Client: The target is cytidine deaminase from Actinomycetota: MNEIDWNALRDNAHGAMRHAYAPYSNFPVGAAALVDDNRIVTGCNVENVSYGLGLCAECGLVSNLHSTGGGRLVAFSCCDSRREILMPCGRCRQLLYEFGGADLLVDTATGPRRLAELLPDAFGPDNLDEGRVNNHA

The starting minibinder is: SEKEERLALYRMMLEADFRELYELSAILEAMIKEHGENSVEAAAMRAVIAEIEADVRRTERLIEAERRRQ

Predicted structure:
């Protein structure tokens, strides 16, 4: 489990993207993640014009994780139709934290990053070590 | 450097939020056409968009604060 096959994750993310349902935005997205038991789980975005019930690729991915046996996410990659590596949005970074924790490796354009680095500590007056980025400058 | 890496990270986070805003705005337009501008669907989507816009402003403040650091 110490070596991550990022190319396999990126290929699986792109494969999932081709099944996306994005007729309103025309922005299909696919995601893939490595599970701690060596499974690869995938998801794609599914838009919905009614009730605001659209699903991001990450939502589909975590549903796939549990429907195929559960476990914890170790590595994650997400892409668009041009195979550009996409940063998960803030809500999806929080979603992924529940299933992979602080050490989940997230694929980015500048290399893999721990999910903890992508959850900025700007929620309030908490004095955690990383919370000083936003002092009263 | 660490400063440049942190700024690049914040910019990627900002780009993710702008991408989501673009996607949700297109969906909102479809919701308005289908259900009306004053529909429950449109109102719920506007609330989601507003939350992401707040995250954009927070990320912009992180970038500005990082630029001022020595």
């Amino acid at each position: 489990m110490n070596e991550i096959d990022w190319n396999a994750l990126r290929d699986n993310a792109h494969g999932a993207m081709r099944h996306a349902y994005a007729p309103y935005s025309n922005f299909p997205v696919g995601a893939a993640a490595l599970v701690d038991d060596n499974r690869i789980v995938t998801g794609c975005n599914v838009e919905n014009v009614s009730y605001g019930l659209g699903l991001c690729a990450e939502c589909g991915l975590v549903s796939n994780l549990h429907s195929t046996g559960g476990g914890r996410l170790v590595a994650f990659s997400c892409c668009d139709s041009r195979r550009e590596i996409l940063m998960p949005c803030g809500r999806c970074r929080q979603l992924l934290y529940e299933f992979g924790g602080a050490d989940l490796l997230v694929d980015t354009a500048t290399g893999p990053r721990r999910l903890a680095e992508l959850l900025p500590d700007a929620f309030g007056p908490d004095n955690l070590d990383e919370g000083r980025v936003n002092n009263h400058a | 450097s660490e400063k440049e890496e942190r700024l690049a990270l914040y910019r990627m986070m900002l780009e993710a939020d702008f991408r989501e805003l673009y996607e949700l705005s297109a969906i909102l337009e479809a919701m308005i056409k289908e259900h009306g501008e004053n529909s429950v669907e449109a109102a719920a989507m506007r609330a989601v968009i507003a939350e992401i816009e707040a995250d954009v402003r927070r990320t912009e403040r992180l970038i500005e604060a990082e630029r001022r650091r020595q």

Consultant: Every structure and effect here is a computed prediction, with no experimental confirmation.

Client: Take binder mutations Ile27 to Glu, Glu34 to Gln and Glu66 to Leu. Ile27 rests against the target's Glu47, Glu34 grazes its Val49, and Glu66 has no regular partner. What is the predicted binding consequence?

Consultant: None. Glu27 loses the contact, Gln34 and Leu66 behave like their predecessors, and binder Met31 picks up target Tyr51, perhaps compensating. The starting design remains the template, the design we mutate next.

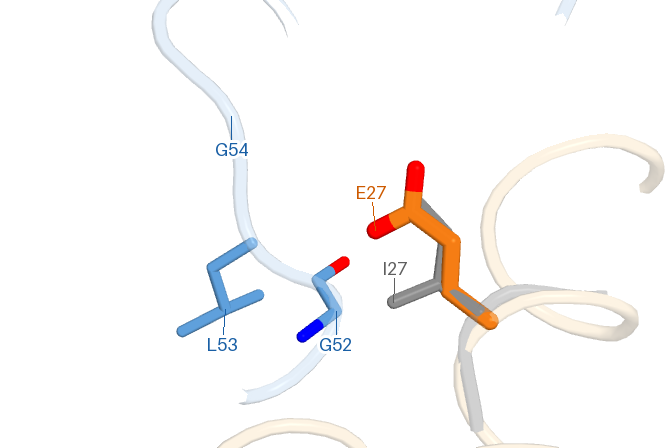
Ile27 to Glu near target Gly52, Leu53 and Gly54, with the old binder overlaid on the new pose, the old side chain gray, the new one orange and target residues blue. Here and below, any dashes link polar atoms that lie close in one sampled model; a bond that most other predictions lack is treated as absent in the text.

Client: Does affinity rise or fall with Leu9 to Phe, Arg58 to Tyr and Glu66 to Arg? Leu9, on the first helix, meets target Arg113, Glu117 and Leu118; Arg58, on the second, meets target Phe123.

Consultant: Predicted affinity falls. The binder has no reliable placement, so I cannot assign new contacts or blame one mutation.

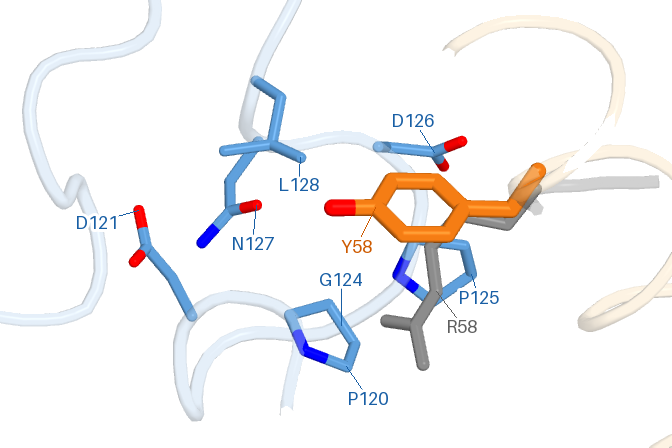
Arg58 to Tyr, with target Pro120, Asp121 and Gly124 through Leu128.

Client: Met12 and Met13 both lean on target Met87, Met13 also reaches target Arg93 and Pro120, and Ala26 sits against target Ser25. Is binding better with Met12 to Phe, Met13 to Gln and Ala26 to Tyr?

Consultant: No, it is predicted to be worse, and the pose is uncertain. Polar glutamine may suit that largely greasy patch poorly, or the rings may crowd the interface.

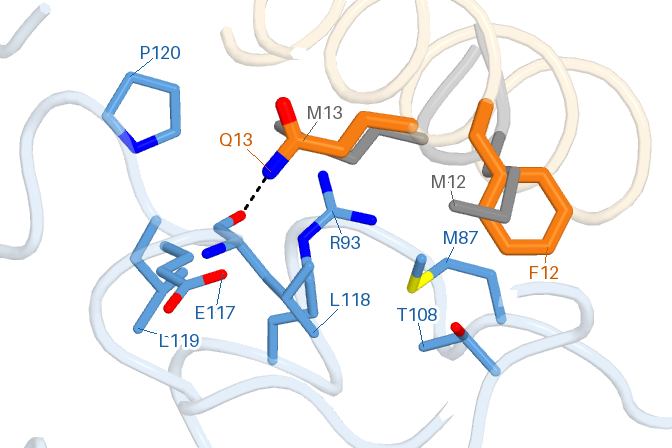
Met12 to Phe and Met13 to Gln, with target residues including Met87, Arg93, Leu118 and Pro120.

Client: Do Ala16 to Lys, Leu62 to His and Glu66 to His strengthen the hold? Ala16 touches target Met87, and Leu62 touches target Pro120.

Consultant: No, modelled binding weakens, with no dependable docking. Two nonpolar contact residues become polar together, and either could be responsible.

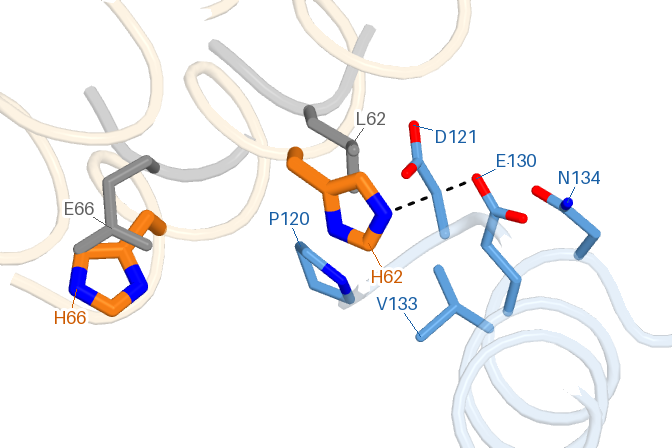
Leu62 to His and Glu66 to His, with target Pro120, Asp121, Glu130, Val133 and Asn134.

Client: Arg19 lies against target Phe27 and Leu86 and hydrogen-bonds to the backbone of target Met87, while Tyr22 and Arg61 make no lasting contact. Would Arg19 to His, Tyr22 to Gln and Arg61 to Gln make a weaker binder?

Consultant: Not weaker, just equivalent in the prediction. None of the new residues engages the target steadily. Binder Met13 also loses target Met87, while binder Ala44 gains target Tyr51. Arg19's hydrogen bond appears dispensable here.

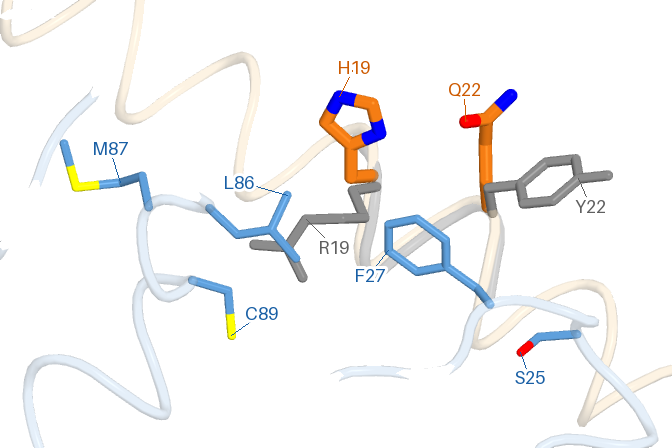
Arg19 to His and Tyr22 to Gln, with target Ser25, Phe27, Leu86, Met87 and Cys89.

Client: Is a variant with Glu5 to Lys, Ala16 to Val and Val48 to Ser a poorer binder than the template? Besides Ala16's contact with target Met87, Glu5 brushes target Arg113 and Val48 brushes target Arg91.

Consultant: Yes, it is predicted to be poorer, and its position is unresolved. Both larger residues at binder position 16 accompany losses, suggesting limited room, though Lys5 might also repel target Arg113.

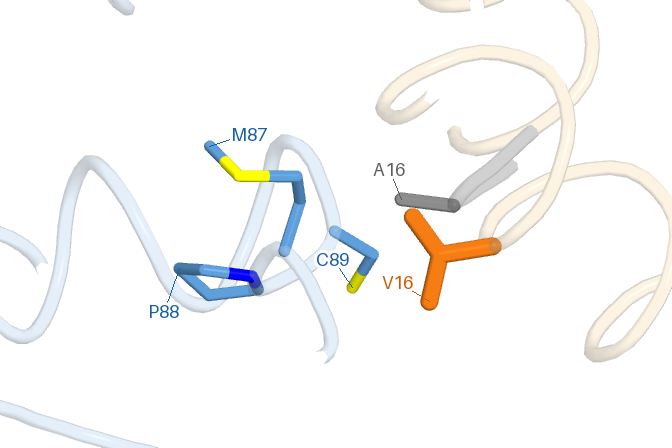
Ala16 to Val, with target Met87, Pro88 and Cys89.

Client: Pair Leu9 to Phe, at the target's Leu118 patch, with Asp17 to Leu and Met31 to Leu. Asp17 skims target Cys89 and Gly90; Met31 rests on target Val49. A verdict on the predicted effect?

Consultant: Decline. No convincing pose emerges. Phe9 again features in a loss, so its ring may fit badly, but it has company both times.

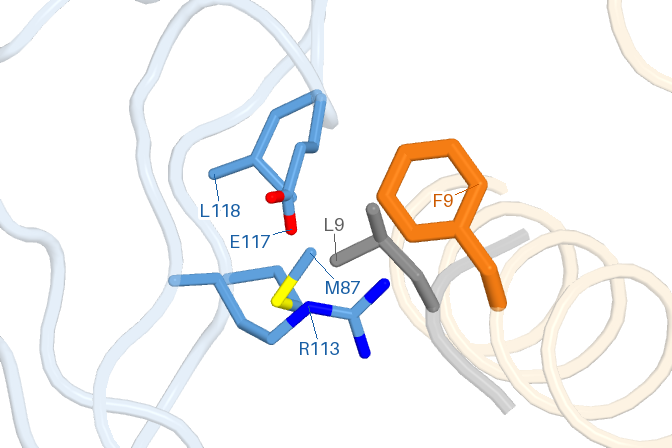
Leu9 to Phe, with target Met87, Arg113, Glu117 and Leu118.

Client: Is affinity gained or lost with Asp17 to Tyr, Arg19 to Val and Arg61 to Leu? Asp17 is near target Gly90, Arg19 bonds to target Met87, and Arg61 is free.

Consultant: Lost, by the prediction, and the complex is too uncertain to read. Other replacements at binder positions 19 and 61 are tolerated, which casts suspicion on Tyr17, although valine also favors helices less than arginine does.

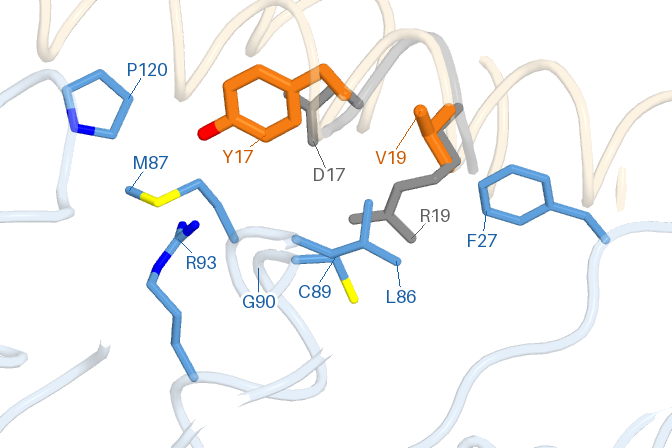
Arg19 to Val and Asp17 to Tyr, with target residues including Phe27, Met87, Cys89 and Gly90.

Client: Does Met12 to Glu alone, replacing a side chain against target Met87, bind better?

Consultant: No, predicted binding is about the same. Glu12 keeps that contact, adds target Thr108 and Ala109, and hydrogen-bonds to the Ala109 backbone. The cost of pulling a charge from water may cancel the gain.

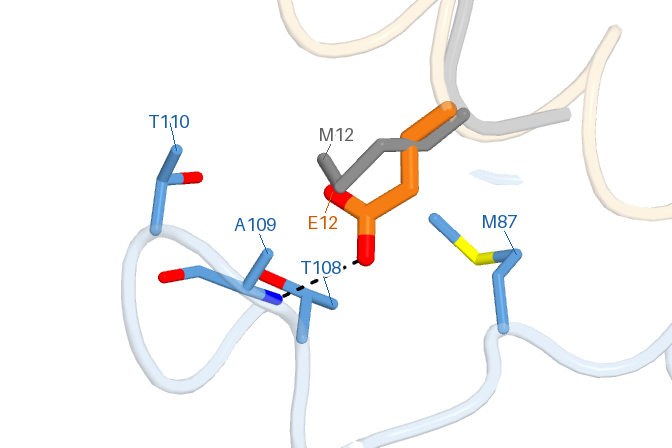
Met12 to Glu, with target Met87, Thr108, Ala109 and Thr110.

Client: Glu20 touches target Cys89, His35 only just reaches target Val49 and Ser50, and Arg61 has no partner. Do Glu20 to Thr, His35 to Tyr and Arg61 to His tighten the grip?

Consultant: No, computed binding stays roughly where it is. Thr20 retains target Cys89, Tyr35 settles against target Val49, and His61 stays unengaged, so the interface changes little.

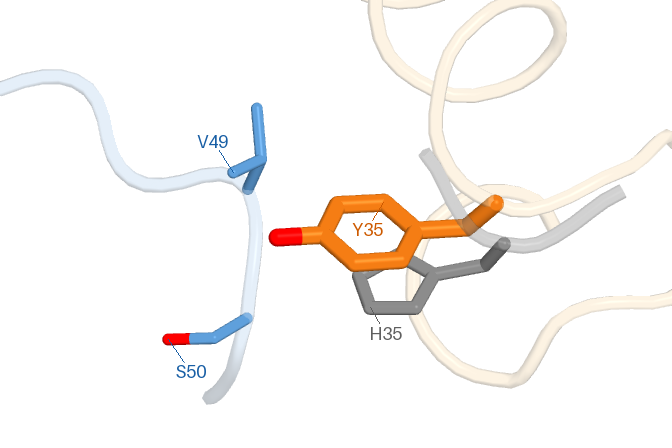
His35 to Tyr, with target Val49 and Ser50.

Client: I wonder whether Arg58 to His, at the contact with target Phe123, weakens the binder.

Consultant: It comes out equivalent in the prediction. His58 merely grazes target Ala122, so the Phe123 contact seems to contribute little. The template is still the starting design.

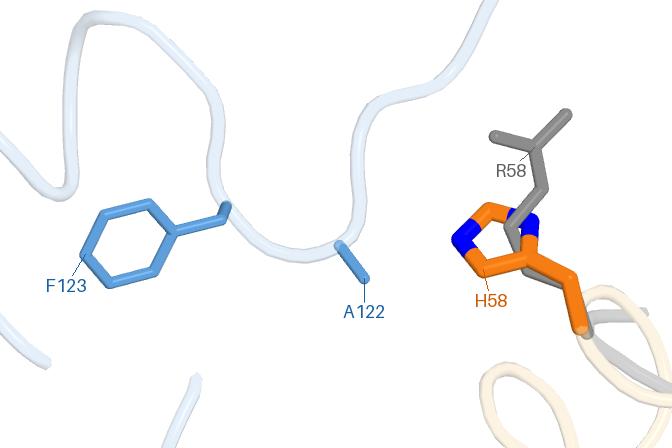
Arg58 to His, with target Ala122 and Phe123.

Client: Combine Arg58 to His with Ala16 to Gly and Glu34 to Ile. The old residues meet target Phe123, Met87 and, faintly, Val49, respectively. Is this variant poorer than the template?

Consultant: No, it is a better predicted binder, and all three mutations enter the template. Ile34 nestles against target Val49, Gly16 lightly touches target Met87 and Cys89, His58 has no stable contact, and binder Ala44 gains target Tyr51. Since His58 alone is neutral, the benefit plausibly comes from hydrophobic contact at 34, extra room at 16, or both.

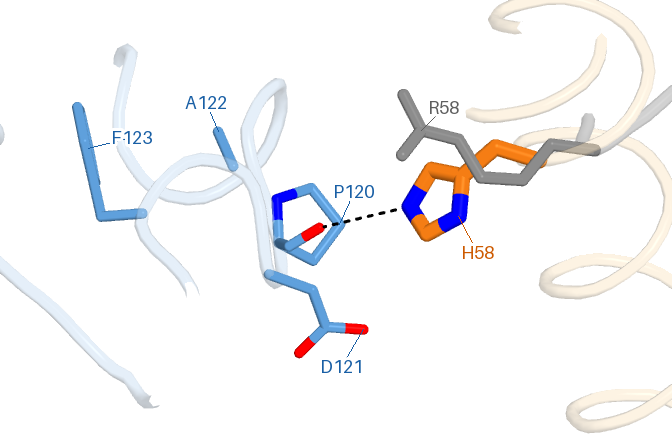
Arg58 to His, with target Pro120, Asp121, Ala122 and Phe123.

Client: On this template, Arg61 still has no steady partner. What is expected of Arg61 to Gln?

Consultant: Nothing. Gln61 also stays clear of the target, which probably explains the unchanged prediction.

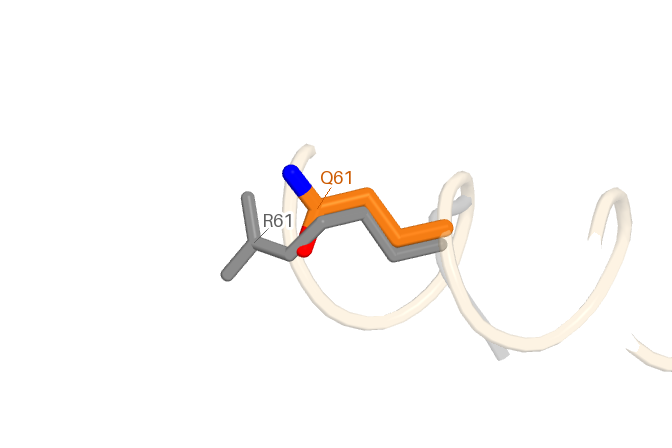
Arg61 to Gln, with no target residue close enough to draw.

Client: Do Leu9 to Phe, Asp17 to Asn and Ala26 to Arg raise or lower affinity? Leu9 and Ala26 keep their original partners, while Asp17 now hydrogen-bonds to the backbone of target Gly90.

Consultant: They lower predicted affinity sharply, leaving no trustworthy pose. Every variant containing Phe9, replacing Asp17 or enlarging Ala26 fares badly, but none isolates the cause.

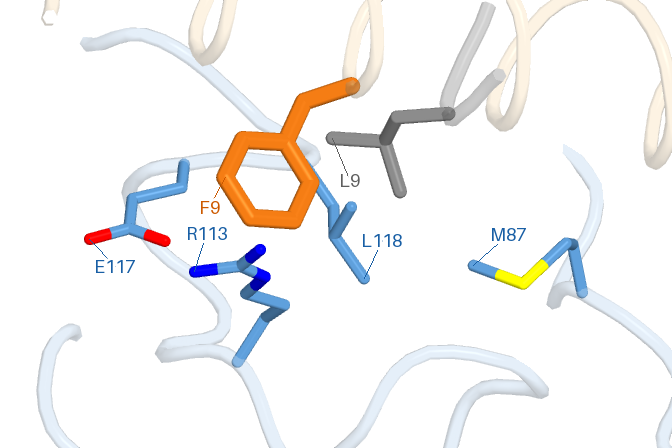
Leu9 to Phe in this variant, with target Met87, Arg113, Glu117 and Leu118.

Client: Ala30 sits against target Tyr24. Does Ala30 to Asp bind better?

Consultant: No, worse in the model. Asp30 still meets that ring, binder Ile27 joins it, and binder His58 hydrogen-bonds to target Asp121. Despite those additions, a charge against an aromatic face is probably costly, and aspartate is a poor helix former.

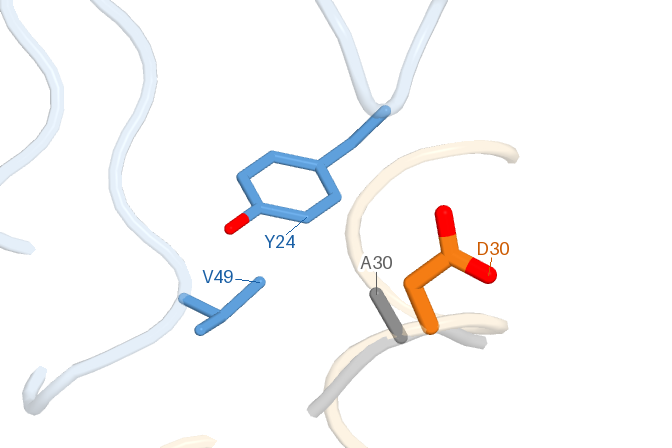
Ala30 to Asp, with target Tyr24 and Val49.

Client: Leu62 now only brushes target Pro120. Does Leu62 to Ile strengthen the hold?

Consultant: No, predicted binding gets weaker. Ile62 makes fuller contact with that proline, so the contacts do not explain the loss.

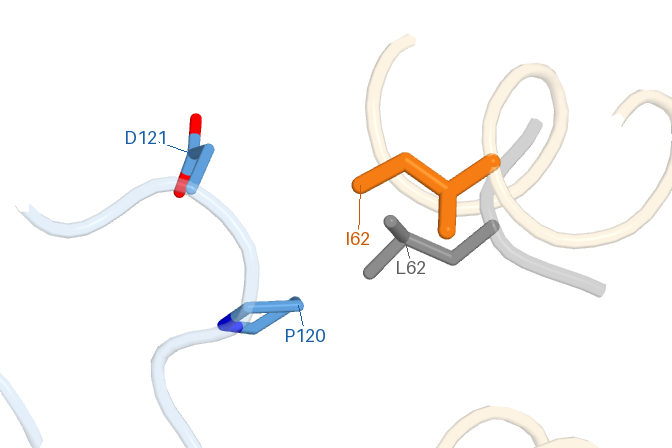
Leu62 to Ile, with target Pro120 and Asp121.

Client: Glu23 lies against target Ser25 and Phe27. Might Glu23 to Ile make a weaker binder?

Consultant: Not weaker; far stronger in the prediction, and it becomes the template. Ile23 keeps the same partners, while binder Tyr22 gains target Phe27 and binder Glu51 gains target Arg91. A hydrocarbon side chain probably suits the phenyl ring much better than a carboxylate that must shed water.

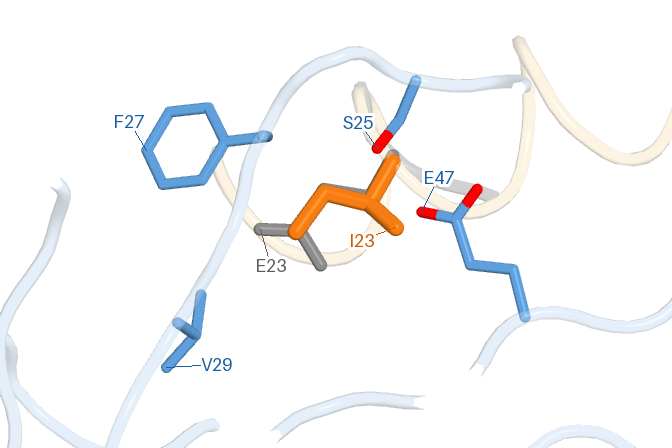
Glu23 to Ile, with target Ser25, Phe27, Val29 and Glu47.

Client: Which design is best overall?

Consultant: That one, carrying Ala16 to Gly, Glu23 to Ile, Glu34 to Ile and Arg58 to His. Its interface is confidently modelled, and its predicted binding far exceeds the starting design's. Its sequence is: SEKEERLALYRMMLEGDFRELYILSAILEAMIKIHGENSVEAAAMRAVIAEIEADVRHTERLIEAERRRQ

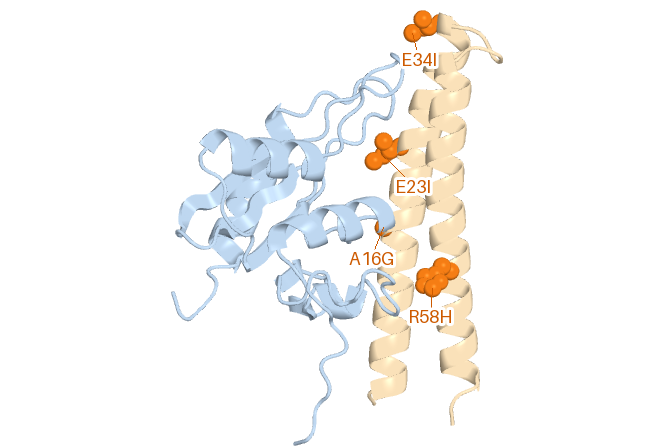
The whole final complex, with the target pale blue, the binder pale orange and side chains that differ from the start as orange spheres.

Client: What does this target want from a binder?

Consultant: The predictions favor nonpolar side chains along the binder's first helix, facing the target's loops. The clearest case is Ile23 against target Phe27. Ala30 suits target Tyr24, and Met31 and Ile34 cover target Val49. Leu9 and Met13 anchor the other end around target Leu118, with Met13 also reaching target Met87 and Pro120. Small residues seem safest at binder positions 16 and 26, though that evidence comes from combined mutations.

In the best model, the second helix adds Val40, Glu41 and Ala44 against target Tyr51, and Leu62 against target Pro120. Binder Glu51 and Asp55 form salt bridges with target Arg91 and Arg93, respectively, and binder Asp17 bonds to the backbone of target Gly90. The salt bridges are untested by mutation.

Binder positions 12, 58 and 61 tolerate some change. The predictions argue against acidic residues at 23 and 30, isoleucine at 62 and, less certainly, phenylalanine at 9 or replacing Asp17. They favor matching each side chain to the surface it faces, since extra contacts alone do not reliably improve predicted binding.